# Editing a nanobody against an Alcaligenaceae ferredoxin

The surface the binder covers is made mostly of strands near the target's N-terminus, where small and hydrophobic side chains lie among charged ones, with short helices and loops at the edges. The target is the naphthalene 1,2-dioxygenase system/anthranilate 1,2-dioxygenase ferredoxin subunit from Alcaligenaceae, and the binder is a 121-residue nanobody. All structures and outcomes here are model predictions, unverified by experiment.

Target sequence: MTPPDDWREACLSNDLPEAGTLAVTLDEQVFCLYRVEGATYATADRCSHGRGSLSEGILEAHTIECPFHQGCFDIRTGAPTALPCNRPVKTYATREADGVVWLNTSPRDVAGQP

Starting nanobody: QVQLVESGGGLVQAGGSLRLSCAASGFPVRTSLMYWYRQAPGKEREWVAAIYGEEGIIRYADSVKGRFTISRDNAKNTVYLQMNSLKPEDTAVYYCNVLARESPRSIREYWGQGTQVTVSA

Predicted complex (target, then binder):
């Protein structure tokens, strides 16, 4: 299988430190990238429950908190982790190779995912 | 203000060579992710080559490996694409593209205006 056309280099590995967040704009769409325990993750940057940017929020373990306390999300699944938020954020596949973090700009399916 | 200006396009016979330049301003090419893309009429824009990071990591699309060479001159803040063994299928508008840091927590994509490359049979 050839790589899908939706894979893009998103940033250099050194642009995304451990426990860091980074907003990356590709084709006018804004993504938030994360590094936790060496692994990379990506979500939409816009908090689903409000207007906040997740890249400006607080990352603890695999949970990102919106800067206005309007939502907390598991970065691996996009699922909200605290009430009253019940709307997930989109997640995107990532991989890291040769000093670059790659992002698939097609979102993972949230419904029906294990 | 980020600006990318492509040059060096033109008409060339199949088998010939061209060298494209992308002069950049507003950011340093040495620490950015720099790309060449191309778009043929009626087709989606496709990635061609990349050079990025201080070590100058280079990548190519399979369709151009062995024929195209990306390079950069950090002192002139310019990226190049040397295109050899050109085929009619390489006919496209070629775009310079960068992912450049705009703030401590954000990186943004920018595009040049493009330069036309036409390869005649």
């Amino acid at each position: 299988m050839t790589p899908p056309d939706d894979w893009r280099e998103a940033c250099l590995s050194n642009d995304l430190p451990e426990a860091g967040t980074l907003a990356v704009t590709l084709d006018e769409q804004v993504f938030c990238l994360y590094r936790v325990e060496g692994a990379t993750y990506a979500t939409a940057d816009r908090c689903s429950h409000g207007r906040g940017s997740l890249s400006e929020g607080i990352l603890e373990a695999h949970t990102i908190e919106c800067p206005f306390h309007q939502g907390c999300f598991d970065i691996r699944t996009g699922a909200p982790t605290a009430l009253p938020c019940n709307r997930p954020v989109k997640t995107y596949a990532t991989r890291e190779a040769d000093g670059v973090v790659w992002l698939n700009t097609s979102p993972r399916d949230v419904a029906g995912q294990p | 203000q980020v600006q990318l200006v492509e040059s060096g396009g033109g008409l060339v016979q199949a088998g010939g060579s061209l060298r494209l330049s992308c002069a950049a301003s507003g950011f340093p090419v040495r620490t950015s992710l720099m790309y060449w893309y191309r778009q043929a009429p009626g087709k989606e824009r496709e990635w061609v080559a990349a050079i990025y990071g201080e070590e100058g990591i280079i990548r190519y699309a399979d369709s151009v490996k062995g024929r195209f060479t990306i390079s950069r001159d950090n002192a002139k803040n310019t990226v190049y694409l040397q295109m050899n063994s050109l085929k009619p299928e390489d006919t496209a508008v070629y775009y310079c593209n960068v992912l450049a840091r705009e703030s401590p927590r954000s990186i943004r994509e920018y595009w040049g205006q493009g330069t036309q490359v036409t390869v005649s049979a």

Numbering is sequential along each chain and follows no antibody scheme. Every edit is in the nanobody, and each round is compared with the baseline, the best design up to that point.

## Round 1

The edit is p.Ser106Pro, at a CDR3 serine that only brushes target Leu22 and Ala23. The variant ranks far worse, and the model cannot place it reliably. The flanking binder residues, Arg105 and Ile107, form backbone hydrogen bonds with a target strand, and proline probably distorts that pairing.

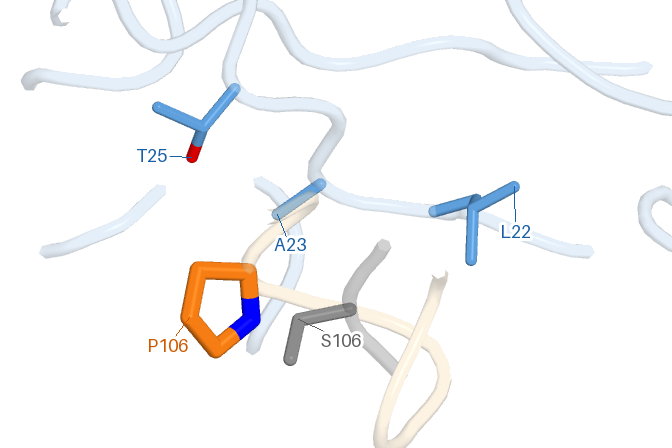
p.Ser106Pro overlaid on the baseline pose near target Leu22, Ala23 and Thr25, with the old side chain gray, the new one orange and target residues blue. Throughout, dashed lines are the polar contacts of just the one model drawn; the description keeps to bonds found in a majority of the models.

## Round 2

This round combines p.Tyr52Phe/p.Arg105Pro/p.Glu109Met. Tyr52 in CDR2 rests against target Glu9, Leu12 and Val100. In CDR3, Arg105 hydrogen-bonds to the backbone of target Ala23 and Ser55, while Glu109 forms a salt bridge with target Arg8 and meets Thr25 through Asp27.

The combination is predicted to be severely damaging, and no dependable complex emerges. Another proline in the pairing segment is a plausible cause, though the edits cannot be separated.

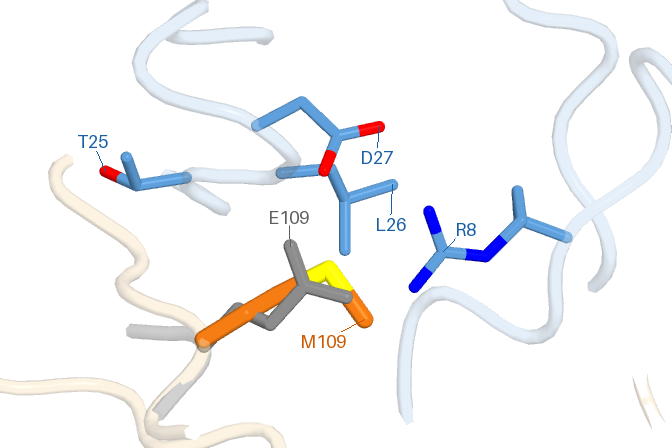
p.Glu109Met on the baseline pose, beside target Arg8, Thr25, Leu26 and Asp27.

## Round 3

Next comes p.Ala50Val/p.Asn97Gly/p.Ile107Pro. Ala50 (CDR2) grazes target Glu9, and Asn97 (CDR3) grazes target Arg8. Ile107 (CDR3) lies against target Asp15 and Leu22 and pairs its backbone with Ala23 and Thr25.

The result is computed to be highly unfavorable, with the binding mode unresolved. Proline lacks the amide hydrogen used in strand pairing, which makes position 107 the leading suspect.

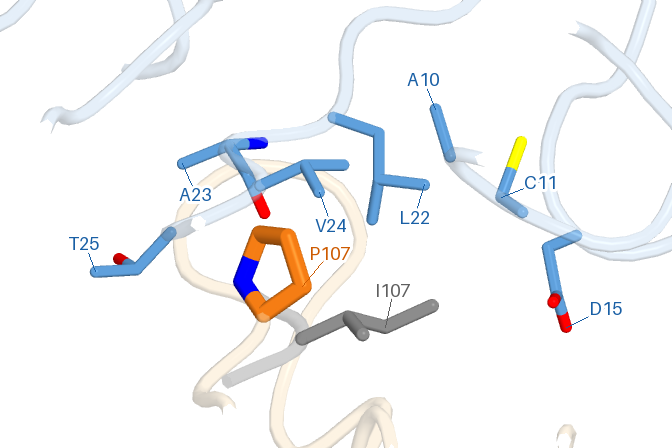
p.Ile107Pro superimposed on the baseline pose, with target Asp15 and Leu22 through Thr25.

## Round 4

With p.Arg101Asn/p.Arg105Leu/p.Ile107Val, all the edits fall in CDR3. Arg101 forms a salt bridge with target Asp15, while Arg105 and Ile107 hold the target strand around Ala23.

This design ranks much worse and finds no trustworthy placement. Removing positive charge beside an acidic residue while shortening a hydrophobic side chain may weaken the loop's hold in several places.

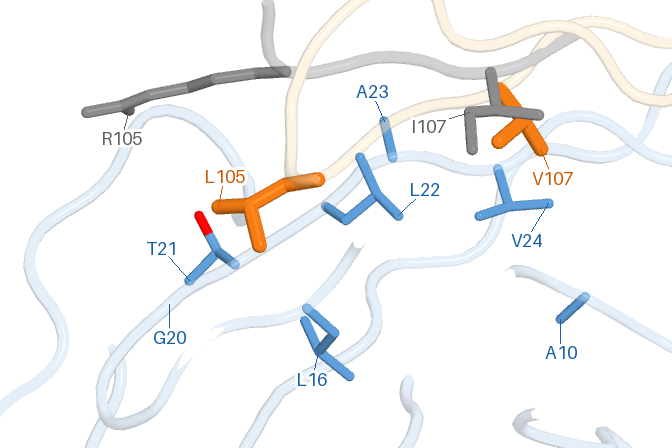
p.Ile107Val and p.Arg105Leu on the baseline pose, near target Ala10, Leu16 and Gly20 through Val24.

## Round 5

The edits p.Arg105Thr/p.Ser106Tyr/p.Ile107Trp rewrite the CDR3 stretch that runs along target Leu22 through Thr25. They are predicted to be very damaging, and the position of the binder becomes uncertain. Adjacent aromatic rings may be too bulky for such a close backbone approach, and threonine cannot match arginine's reach.

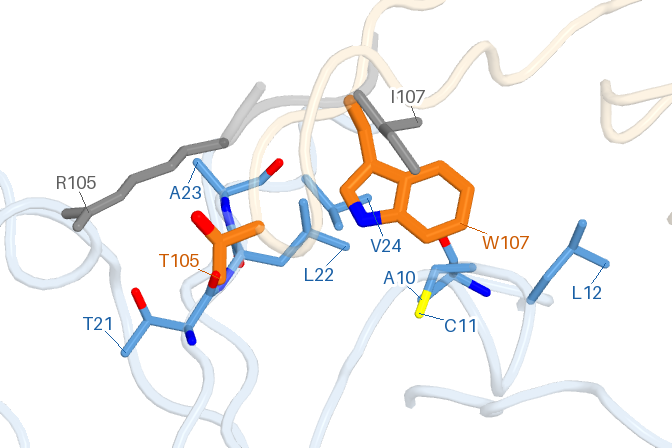
p.Ile107Trp and p.Arg105Thr overlaid on the baseline pose, with target Ala10 through Leu12 and Thr21 through Val24.

## Round 6

In p.Leu99Trp, the residue replaced is a CDR3 leucine nestled against target Ala10 and Leu26. The variant ranks far below the baseline, without a reliable docked structure. A space that accommodates leucine is probably too small for a rigid indole ring.

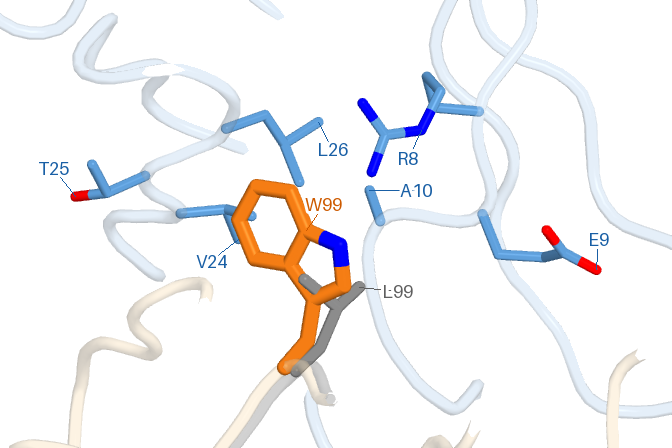
p.Leu99Trp on the baseline pose, between target Arg8 through Ala10 and Val24 through Leu26.

## Round 7

The set is p.Tyr52Arg/p.Arg101Lys/p.Ile107Ser. Tyr52 covers target Glu9, Leu12 and Val100, Arg101 pairs with target Asp15, and Ile107 leans on target Asp15 and Leu22.

Together the edits are computed to be strongly unfavorable, leaving the complex poorly defined. Serine gives up isoleucine's hydrophobic surface, and lysine keeps arginine's charge but not its geometry. Either could matter, and no individual edit can be blamed.

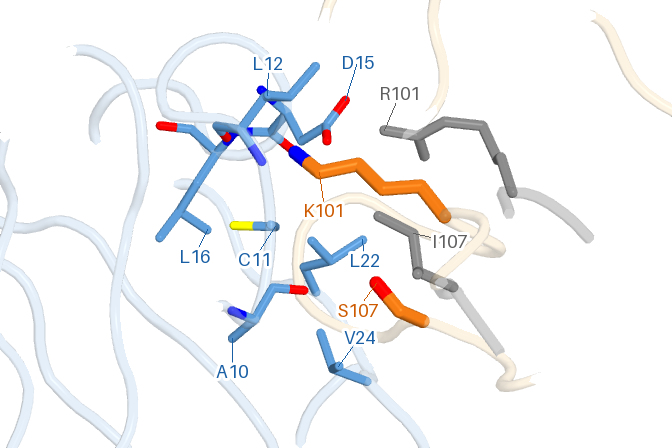
p.Ile107Ser and p.Arg101Lys superimposed on the baseline pose, near target Leu12, Asp15, Leu22 and Val24.

## Round 8

Here the edits are p.Ser32Thr/p.Leu33Ala/p.Ser103Gly. Leu33 in CDR1 sits against target Cys11 and Leu12, whereas Ser32 (CDR1) and Ser103 (CDR3) have no lasting contact.

The design ranks much worse, and the model settles on no clear arrangement. Lost hydrophobic contact or a more flexible CDR3 could contribute, but the cause is unresolved.

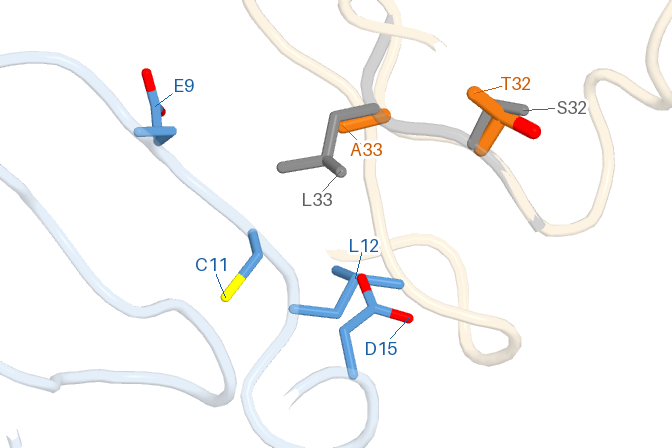
p.Leu33Ala and p.Ser32Thr on the baseline pose, beside target Glu9, Cys11, Leu12 and Asp15.

## Round 9

On its own, p.Arg101Pro replaces the CDR3 partner of target Asp15. It is predicted to be severely damaging, with no credible placement. Proline cannot form the salt bridge and also restricts the backbone, so charge and loop shape may both be involved. The starting design remains the baseline.

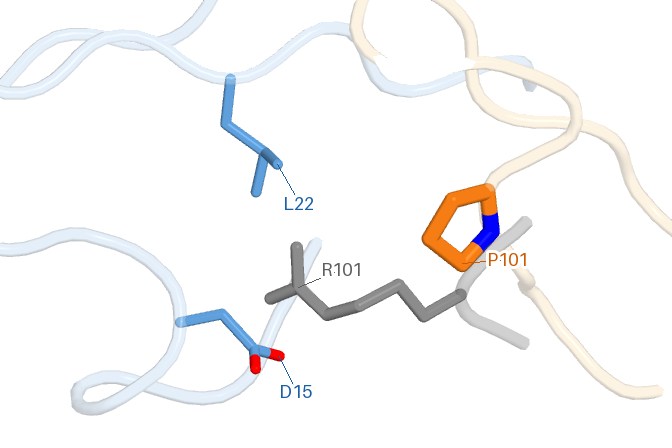
p.Arg101Pro overlaid on the baseline pose, near target Asp15 and Leu22.

## Round 10

This round brings together p.Val29Ile/p.Leu33Ala/p.Tyr52Arg. Val29 in CDR1 has no persistent contact, Leu33 touches target Cys11 and Leu12, and Tyr52 touches target Glu9, Leu12 and Val100. The variant ranks far better and becomes the baseline.

Arg52 forms a salt bridge with target Glu9 while still lying against Leu12 and Val100. Arginine seems suited to this mixed patch, having an aliphatic stem and a charged tip. Ala33 touches only target Leu12, and Ile29 stays off the interface. Binder Leu99 trades target Leu26 for Glu9, and binder Arg59 leaves target Trp102. The edits share the credit, and p.Tyr52Arg and p.Leu33Ala show that an edit from a poorly ranked combination can still belong in a better one.

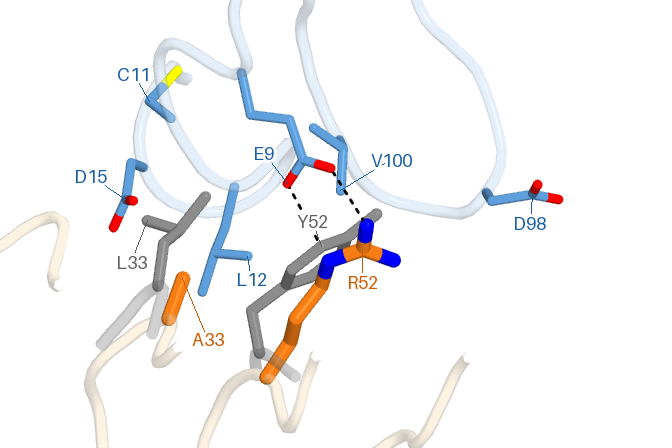
p.Tyr52Arg and p.Leu33Ala with target Glu9, Cys11, Leu12, Asp15, Asp98 and Val100.

## Round 11

The edit p.Glu109Ser concerns a CDR3 glutamate with mixed surroundings. It forms a salt bridge with target Arg8, touches Leu26 and hydrogen-bonds to the backbone of Thr25 and Asp27, but also lies near the negative charge of Asp27.

The change is computed to be favorable and is carried forward. Ser109 keeps the Thr25 and Leu26 contacts. Binder Trp111 gains a hydrogen bond to target Asp27, and binder Arg59 a salt bridge with target Asp98. In this setting, the new contacts and relief from repulsion may outweigh the lost bridge.

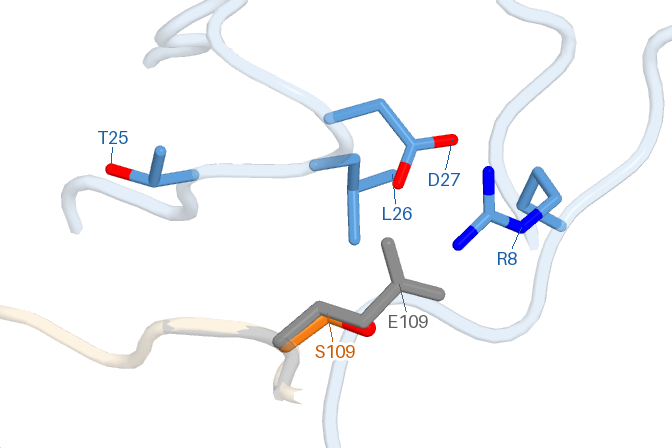
p.Glu109Ser beside target Arg8, Thr25, Leu26 and Asp27.

## Round 12

The combination is p.Tyr35Asn/p.Ile57Thr/p.Ser109Glu. Tyr35 in CDR1 presses against and hydrogen-bonds to target Glu9, Ile57 in CDR2 has no regular contact, and Ser109 adjoins target Thr25 and Leu26. It is predicted to be advantageous, and all three edits enter the baseline.

Asn35 keeps a hydrogen bond to target Glu9 with less bulk, and Thr57 remains off the interface. Glu109 regains its bridge to target Arg8 and its proximity to Asp27, while binder Trp111 loses its bond there. Since serine ranked better in round 11, the gain may come from the other edits, or the preference at 109 may depend on context.

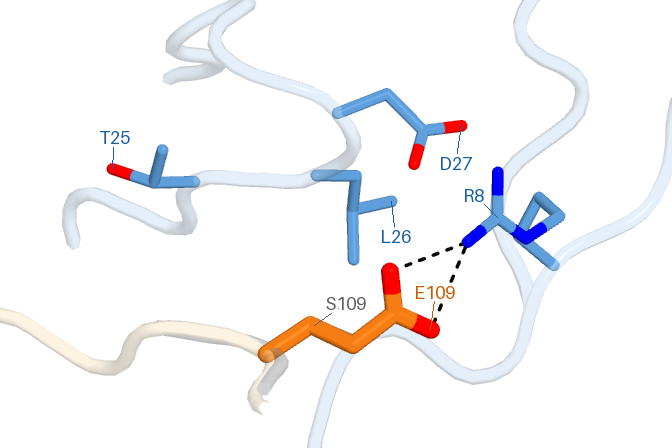
p.Ser109Glu with target Arg8, Thr25, Leu26 and Asp27.

## Round 13

With p.Thr31Trp/p.Ser106Leu/p.Ile107Val, one CDR1 edit joins two in CDR3. Thr31 skims target Leu12, Ser106 skims target Leu22 and Ala23, and Ile107 contacts target Asp15 and Leu22 while pairing with the strand.

The variant ranks far worse. Trp31 still only skims target Leu12, and Leu106 settles against target Ala23. Val107 keeps the backbone bonds and target Leu22 but loses Asp15, against which binder Arg101 now rests. Valine may underfill the site, though its effect is not isolated.

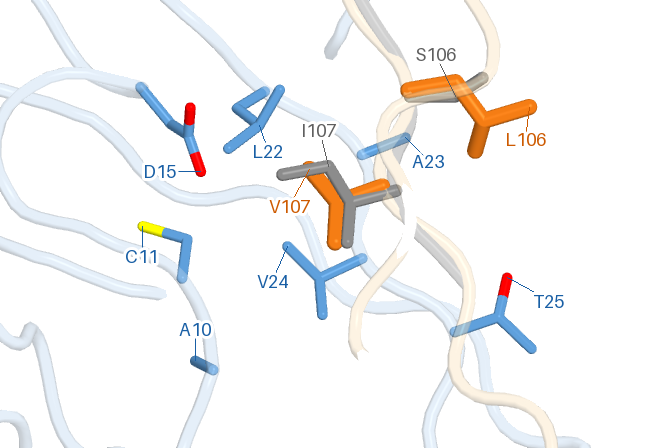
p.Ile107Val and p.Ser106Leu near target Asp15 and Leu22 through Thr25.

## Round 14

Now p.Ser106Leu is tried alone, replacing the serine's faint contact with target Leu22 and Ala23. It is computed to be unfavorable. Leucine makes fuller contact with target Ala23, so the contacts do not explain the decline. The larger drop in round 13 suggests that Trp31, Val107 or both carry an additional cost.

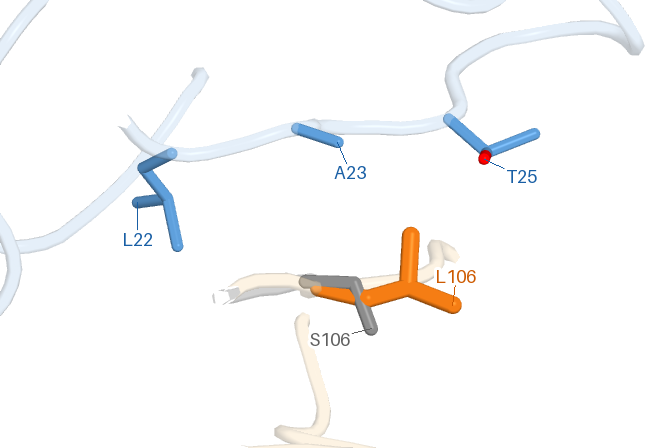
p.Ser106Leu beside target Leu22, Ala23 and Thr25.

## Round 15

The edit p.Arg30Ser changes a CDR1 residue with no sustained target contact. It is predicted to be tolerated, ranking about level, and the baseline keeps arginine. Serine also stays clear of the target, which probably explains the indifference.

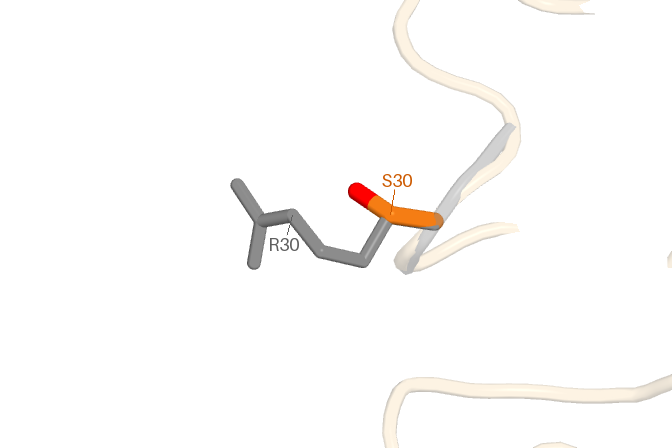
p.Arg30Ser, with no target residue close enough to be drawn.

## Round 16

This round applies p.Ser32Thr/p.Arg52Tyr/p.Ser103Gly. Ser32 now grazes target Leu12, Arg52 bridges to target Glu9 and covers Leu12 and Val100, and Ser103 is off the interface.

The set is predicted to be strongly damaging. Thr32 and Gly103 leave their contacts unchanged. Tyr52 keeps target Leu12 and Val100 and hydrogen-bonds to the backbone of Asp98, but the salt bridge disappears, as does binder Ala33's contact with target Leu12. The missing charge is the likeliest cause.

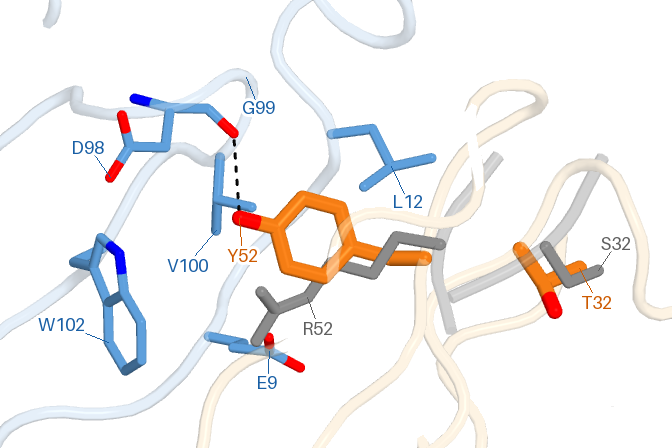
p.Arg52Tyr and p.Ser32Thr with target Glu9, Leu12, Asp98 through Val100, and Trp102.

## Round 17

Taken alone, p.Arg52Tyr replaces the CDR2 arginine spanning target Glu9, Leu12 and Val100. The variant ranks much worse. Tyrosine preserves the hydrophobic contacts but loses Glu9. This isolates the value of Arg52 in the current baseline and points to its salt bridge as the reason.

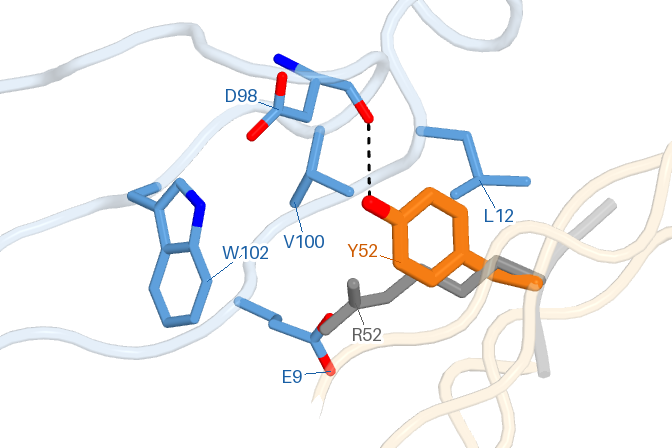
p.Arg52Tyr near target Glu9, Leu12, Asp98, Val100 and Trp102.

## Round 18

In p.Asn35Lys, the CDR1 asparagine being replaced hydrogen-bonds to target Glu9. The ranking is essentially unchanged, and the baseline keeps asparagine. Lys35 lies against target Glu9 and forms a salt bridge with it, while binder Ala33 loses target Leu12. These changes may cancel, or extra charge may add little where Arg52 already pairs with the glutamate.

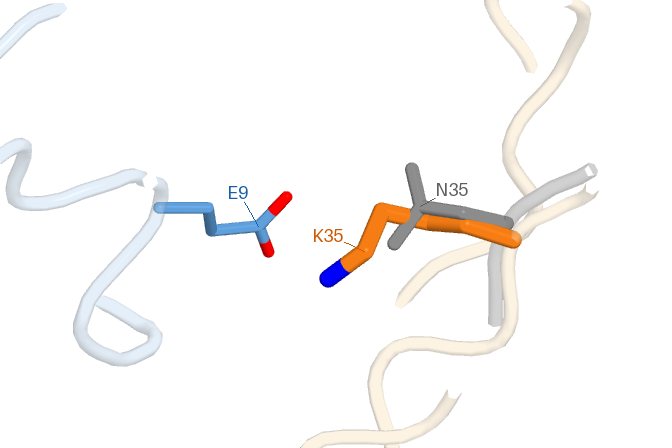
p.Asn35Lys beside target Glu9.

## What this target wants

The best design comes from round 12 and differs from the start by p.Val29Ile/p.Leu33Ala/p.Tyr35Asn/p.Tyr52Arg/p.Ile57Thr. It ranks far better than the start, and its interface is modelled with confidence.

Final nanobody: QVQLVESGGGLVQAGGSLRLSCAASGFPIRTSAMNWYRQAPGKEREWVAAIRGEEGTIRYADSVKGRFTISRDNAKNTVYLQMNSLKPEDTAVYYCNVLARESPRSIREYWGQGTQVTVSA

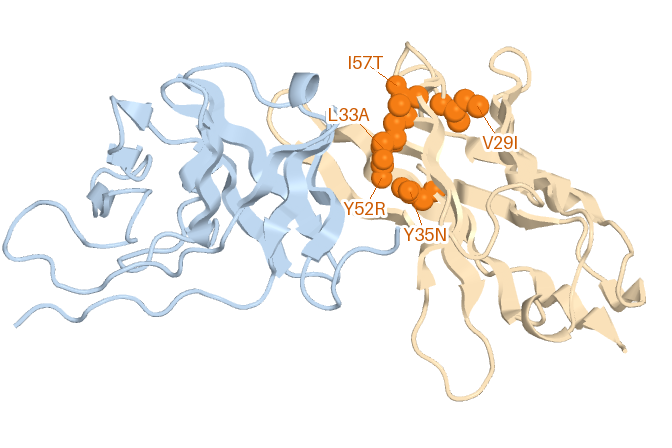
The whole final complex, with the target pale blue, the binder pale orange and side chains that differ from the start as orange spheres.

The predictions most clearly favor arginine at binder position 52, where it pairs with target Glu9 and covers Leu12 and Val100. Beside it, position 35 accepts asparagine or lysine as a polar partner for target Glu9, and alanine at 33 suffices against target Leu12.

In CDR3, they favor keeping Leu99 against target Glu9 and Ala10, Arg101 opposite target Asp15, and backbone pairing from binder 105, 107 and 109 to target Ala23 and Thr25. Serine at 106 outranks both replacements tried alone. Arg105 and Ile107 are worth retaining, although they were only changed in combinations. Position 109, between target Arg8 and Asp27, can hold serine or glutamate.

The predictions argue against proline at 101 or in the pairing segment, tryptophan at 99, leucine at 106, and giving up the positive charge at 52.